The target, the putative Nudix hydrolase YfcD from Lactobacillaceae: MPADQLHEAWDVYDRQLRVVGRQLRANPVTPGHYHLVVNAFVFNRQGQVLLQQRSLDKLNFPGYWDTSAGGAVKAGETIEAAMARELREELGLAVPITAADNYRLMPHSHWISAWFAVTTDWTVSDFTPQLEELQRVAYFSLPAAQQQLTQIGFDNYHLELQQAWAHLQLGVAQS

The starting design, a 71-residue minibinder: MTKIERLERRGRDLEEFIETALKLISAIDSTSDGEQAADLITALVAFIQGYIQYLNSLDSDDSDERDEQKQ

Computed backbone of the complex, before any changes:
């Protein structure tokens, strides 16, 4: 699960998300091919977003606030199954994940991020942080979450957070 | 990521922003529930503010694509 499990394999995909191979995570991905990553923003009913504070033991960005949950897609795993697994492993949150929860695919040079948005009635005390990955969770208002995510410095997080919230609001309006 | 690829991504981001904003506006226009309309207006405002913040981040720190996965 952590990035330091480089001896594990993952599937490699083309730009249309068709599996084209499988390789060790330690090996460079051929240009034009991608591995998959999933990320989620979890909201409560008040419109606050759950963020995780990365463990101090993480190699990259220890102690920074990050998305609610995320990780690499395992070989043979769908993005929905991967997202459900990461939510359960990192947060203890068991929610069904469907294709409708996937609101964006964001391509990068060697990976594609699949972004998910879901809601929960859980309060902070209901979550069970996986201490190898994160030290705690907290709910933030959207402006406060934007401020925290600026600290970790990934440019697209601002857009991804706002798209997640818009996606959930549009889903409510249509149901 | 090349300069061309970066420009193409910026174009897709703008297109997706416009499409989502238009969906929110359409949902506001079509709802007869005042509380739901107020919630959608709040979401639209937050959505626009977030896009502006995203654009501002590109001017300061966008040395570009990040190849490193967040893990």
């Amino acid at each position: 699960m952590p990035a330091d499990q480089l001896h594990e394999a993952w599937d490699v995909y083309d730009r249309q998300l068709r599996v084209v191979g499988r390789q060790l995570r330690a090996n460079p991905v051929t240009p034009g091919h991608y591995h998959l990553v999933v990320n989620a923003f979890v909201f409560n009913r008040q419109g606050q977003v759950l963020l995780q504070q990365r463990s101090l033991d993480k190699l990259n960005f220890p102690g920074y606030w990050d998305t609610s949950a995320g990780g690499a897609v395992k070989a043979g795993e769908t993005i929905e199954a991967a997202m459900a697994r990461e939510l359960r492993e990192e947060l203890g949150l068991a929610v069904p994940i469907t294709a409708a929860d996937n609101y964006r695919l964001m391509p990068h040079s060697h990976w594609i991020s699949a972004w998910f948005a879901v809601t929960t009635d859980w309060t902070v005390s209901d979550f069970t942080p996986q201490l190898e990955e994160l030290q705690r969770v907290a709910y933030f208002s959207l402006p406060a979450a934007q401020q925290q995510l600026t600290q970790i410095g990934f440019d697209n997080y601002h857009l991804e957070l706002q798209q997640a919230w818009a996606h959930l609001q549009l889903g409510v309006a249509q149901s | 990521m090349t300069k061309i690829e970066r420009l193409e991504r910026r174009g897709r981001d703008l297109e997706e922003f416009i499409e989502t904003a238009l969906k929110l506006i359409s949902a506001i226009d079509s709802t007869s529930d005042g509380e739901q309309a107020a919630d959608l207006i709040t979401a639209l405002v937050a959505f626009i503010q977030g896009y502006i913040q995203y654009l501002n981040s590109l001017d300061s720190d966008d040395s570009d694509e990040r190849d490193e996965q967040k893990q």

The binder's first two helices lay along a helical stretch of the target from D155 to A173, with helix 1 also reaching target R104 on a strand. Helix 3 met a patch containing target D66, W111, F154 and Y157. The structures and binding outcomes here are all computed predictions rather than measured results. Each design made one replacement in the parent sequence, the best one up to that point.

R66K, in helix 3, ranked about level with the start. Arginine had rested against target F154, and lysine touched both F154 and F61. The added contact brought no clear benefit, so arginine stayed.

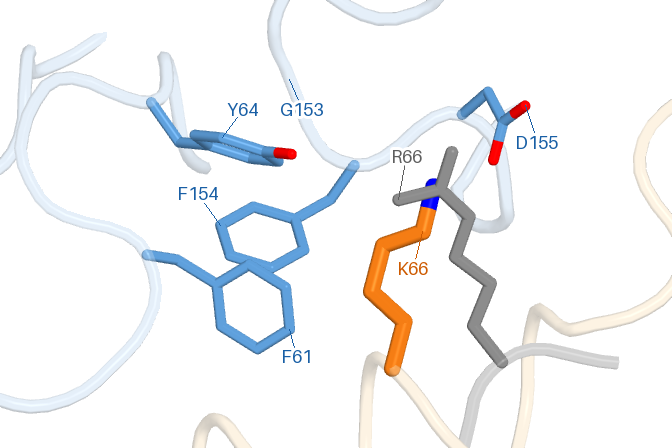
R66K near target F61 and F154, with the old binder overlaid on the new pose, the old side chain in gray, the new in orange and target residues in blue. The close-ups each come from a single predicted structure, whose polar contacts are dashed; some don't hold up in repeat predictions, and the text doesn't count them.

F47L, in helix 2, was predicted to improve binding greatly and entered the parent sequence. Phenylalanine had lain against target Q162, Q163 and A166, while leucine touched only the glutamines. Binder E16 also settled against target R104. A smaller hydrophobic side chain may let the helices fit together more comfortably.

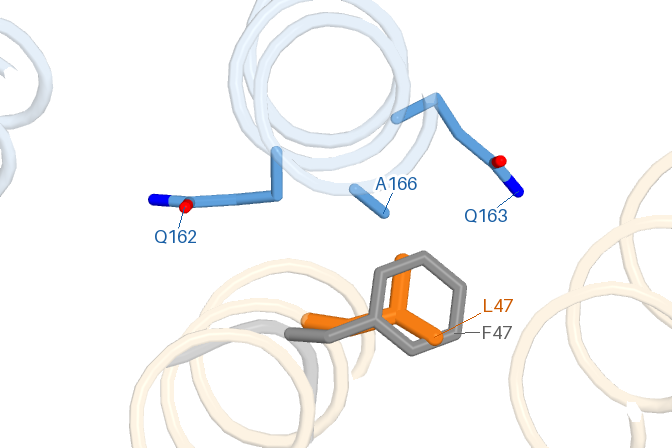
F47L beside target Q162, Q163 and A166.

G50S ranked worse than the new parent. This helix 2 glycine had only grazed the target, whereas serine touched target Q162 and hydrogen-bonded to the H158 backbone. Binder Q53, L58 and R66 all lost contacts, suggesting that making room for serine disturbed the fit farther along.

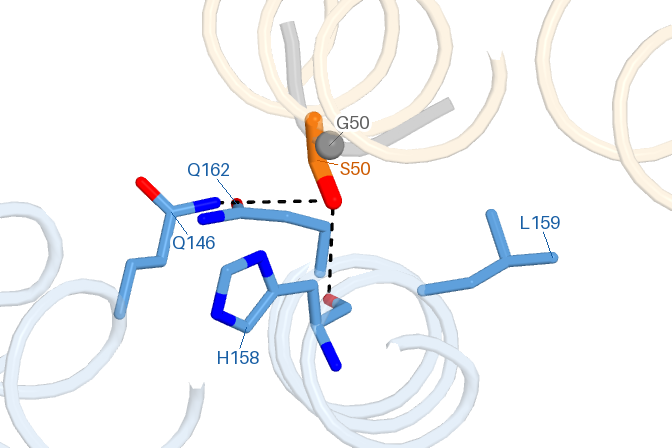
G50S among target Q146, H158, L159 and Q162.

K70V, in helix 3, was predicted to impair binding. Lysine had formed a salt bridge with target D66 and a hydrogen bond to Y157, despite the like charge of R54 nearby. Valine offered only nonpolar contact with target F61, I152 and F154, which probably could not make up for those polar links.

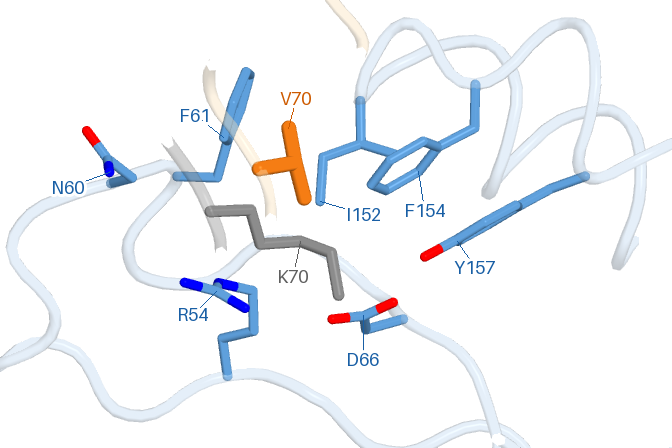
K70V with target F61, D66, I152, F154 and Y157.

D13P, in helix 1, was predicted to be tolerated but was not kept. Aspartate had paired with target R104 and touched L159. Proline lost the salt bridge and barely reached L159, while binder S57 gained contact with target D155. Since proline also tends to strain helices, the contacts do not readily explain this tolerance.

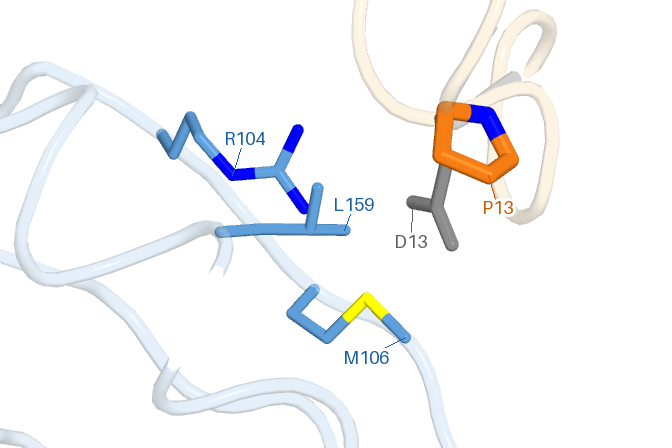
D13P facing target R104, M106 and L159.

A46T ranked worse. Alanine had sat in helix 2 just within reach of target L142 and Q162. Threonine pressed against Q162, but binder Q53 lost contact with target Q146, and binder Y54 and L58 with target D155. As at position 50, added bulk may have shifted the helix.

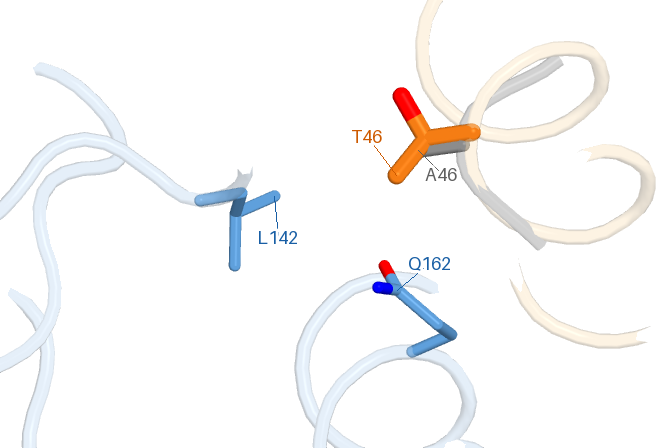
A46T next to target L142 and Q162.

L58T left the ranking essentially unchanged, and leucine stayed. It had leaned on target D155 from the end of helix 2, a contact that the shorter threonine nearly gave up. That contact apparently contributed little on its own.

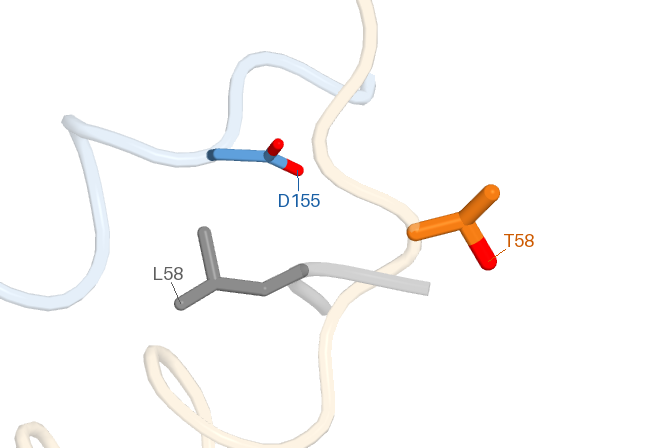
L58T beside target D155.

L47P was predicted to be severely damaging. Proline kept leucine's contact with target Q162 but lost Q163, and contacts shifted elsewhere, with binder F17 now meeting target L159 and Q162. Proline cannot donate a backbone hydrogen bond, so distortion in the middle of helix 2 is a plausible cause.

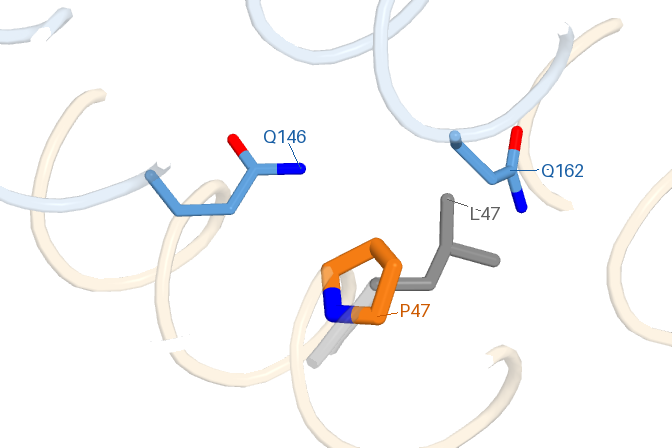
L47P near target Q146 and Q162, with the old binder overlaid on the new pose.

D67I, in helix 3, ranked alongside the parent sequence and was not adopted. Isoleucine retained aspartate's contacts with target W111 and F154 and added Y157. Binder Y54 and L58 came away from target D155, perhaps offsetting any hydrophobic gain.

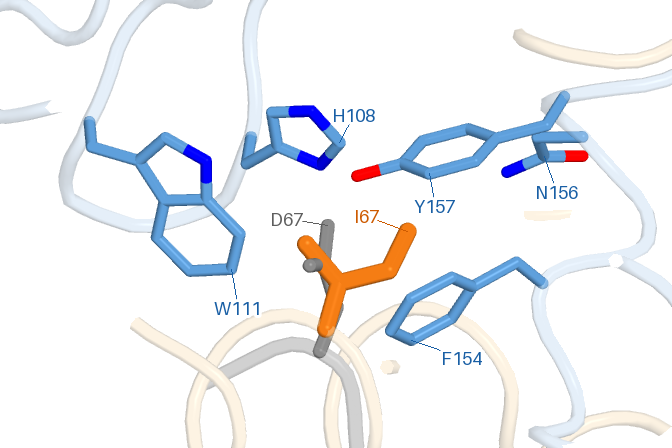
D67I among target W111, F154 and Y157.

D67E was predicted to be advantageous and joined F47L in the parent sequence. Glutamate touched target W111 and F154, just as aspartate had. Its extra methylene may fit those rings while holding the charge farther out. Binder R9 also gained a hydrogen bond to target H108, but other contacts were lost, leaving the cause uncertain.

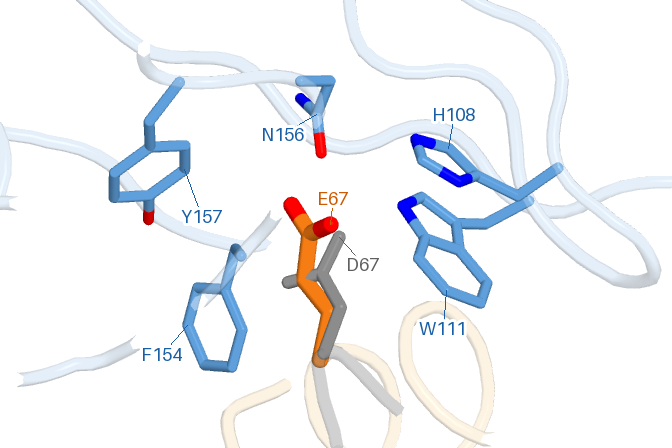
D67E with target H108, W111 and F154.

D13N ranked better and was carried forward too. Asparagine exchanged the salt bridge with target R104 for a hydrogen bond and stayed against L159. A neutral amide may be easier to shield from water beside that leucine, especially with binder E16 still pairing with the arginine.

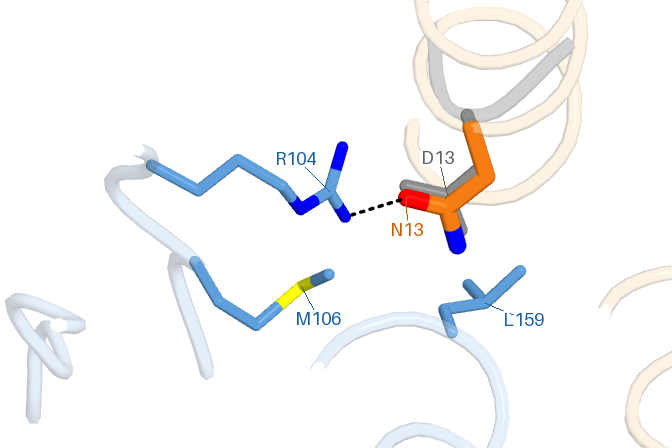
D13N facing target R104, M106 and L159.

D39L, in helix 2, had little predicted effect and was dropped. Both side chains only brushed target Q169, so the position probably lay too far out for a hydrophobic replacement to help.

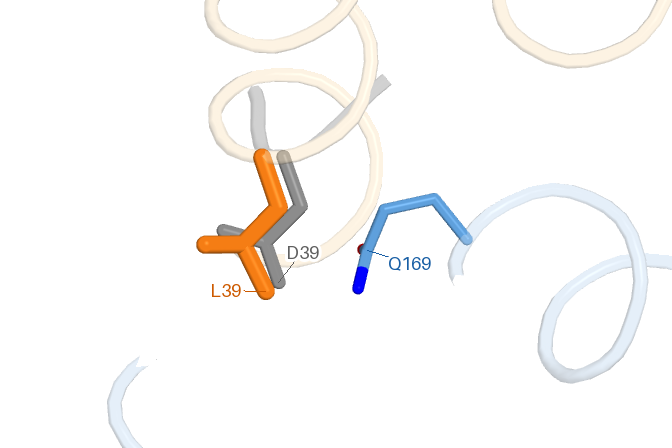
D39L near target Q169.

R66K, now made in the D13N/F47L/D67E parent, again ranked about the same. Here arginine had touched target F61 and F154 and hydrogen-bonded to the backbone of I152 and G153. Lysine kept only F154, suggesting that those bonds were dispensable, though arginine remained in the parent.

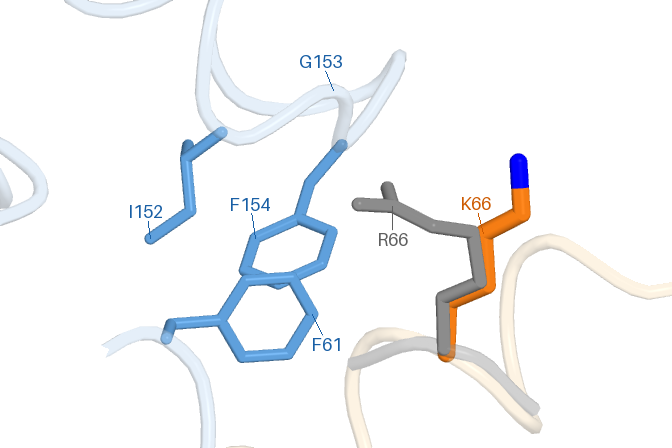
R66K beside target F61, I152, G153 and F154.

K70R was predicted to be tolerated, without displacing lysine. Arginine preserved the salt bridge to target D66 and the hydrogen bond to Y157, adding bonds to target N39 and T67. Taken with K70V, this suggests that a long, positive side chain mattered more than extra hydrogen bonds.

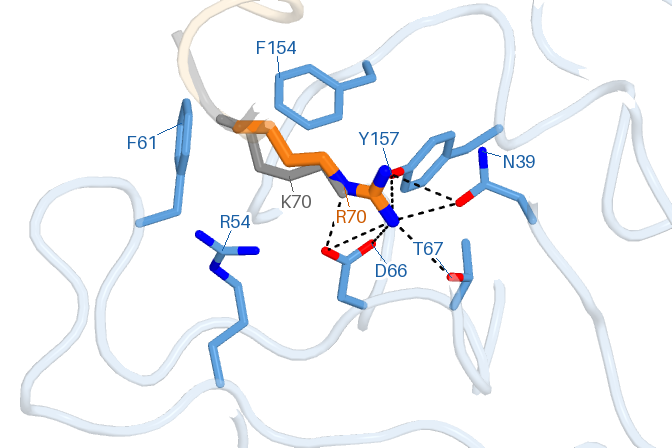
K70R among target N39, D66, T67 and Y157.

E68Q, in helix 3, made no real difference to the ranking and was left out. Glutamate and glutamine both lay against target W111, a contact that seemed not to need a charge.

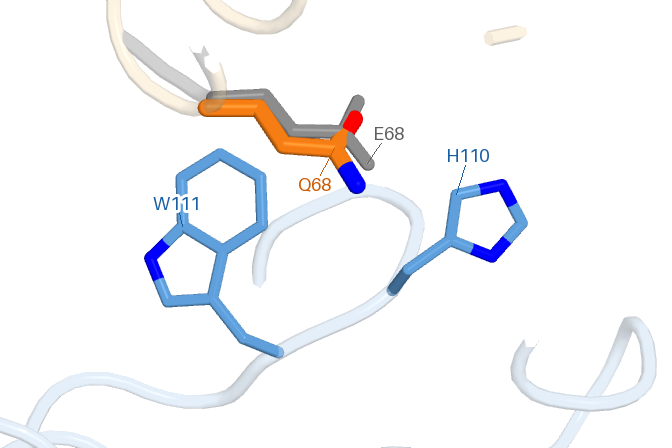
E68Q next to target H110 and W111.

E16D was predicted to be neutral, so glutamate stayed. The shorter aspartate still reached from helix 1 to form the salt bridge with target R104, which probably explains the similar result.

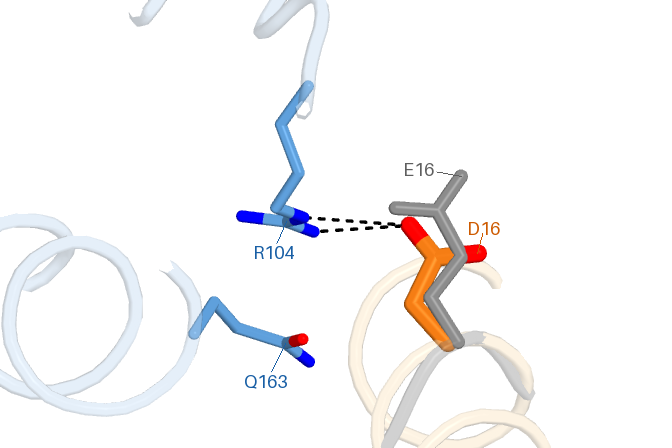
E16D with target R104 and Q163.

K23M, farther along helix 1, ranked level with the parent and was not retained. Both residues rested on target L170, where lysine's hydrocarbon stem may already have supplied what methionine could offer.

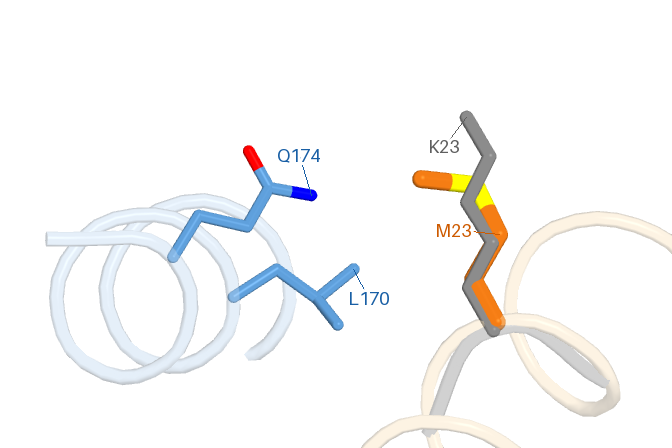
K23M near target L170 and Q174.

A27L was predicted neither to improve nor to impair binding, and alanine stayed. Leucine reached from helix 1 onto target L170, which alanine had scarcely touched. However, binder Q36 lost target A173, and binder L40 lost target Q169 and A173, so one contact may simply have been traded for others.

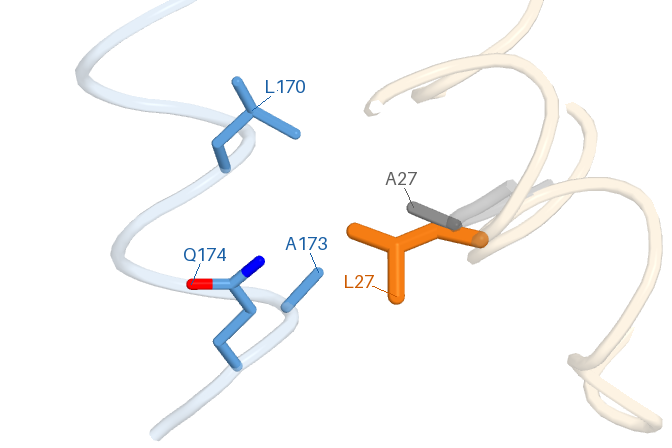
A27L beside target L170, A173 and Q174.

The best design overall, D13N/F47L/D67E, ranked far better than the start and had a confidently predicted interface. Its sequence was: MTKIERLERRGRNLEEFIETALKLISAIDSTSDGEQAADLITALVALIQGYIQYLNSLDSDDSDEREEQKQ

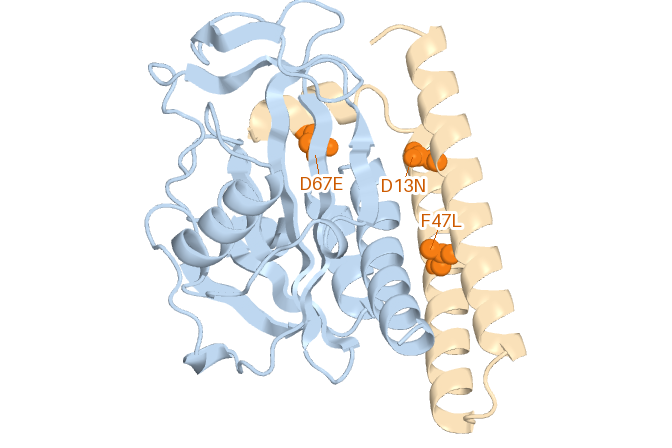
The final complex, with the target in pale blue, the binder in pale orange and the D13N/F47L/D67E side chains as orange spheres.

Against this target, the predictions favored a close fit between binder helix 2 and the target helix around Q162. Leucine at binder position 47 gave the largest gain, and the small G50 and A46 ranked above their bulkier replacements. In helix 1, the predictions favored asparagine at 13 facing target R104, with either acidic residue at 16. In helix 3, they favored glutamate at 67 against target W111 and F154, and lysine or arginine at 70 to reach target D66 and Y157. Added hydrophobicity at binder positions 23, 27 and 39 brought no predicted benefit. The replacements to avoid were serine at 50, threonine at 46, valine at 70 and, above all, proline at 47.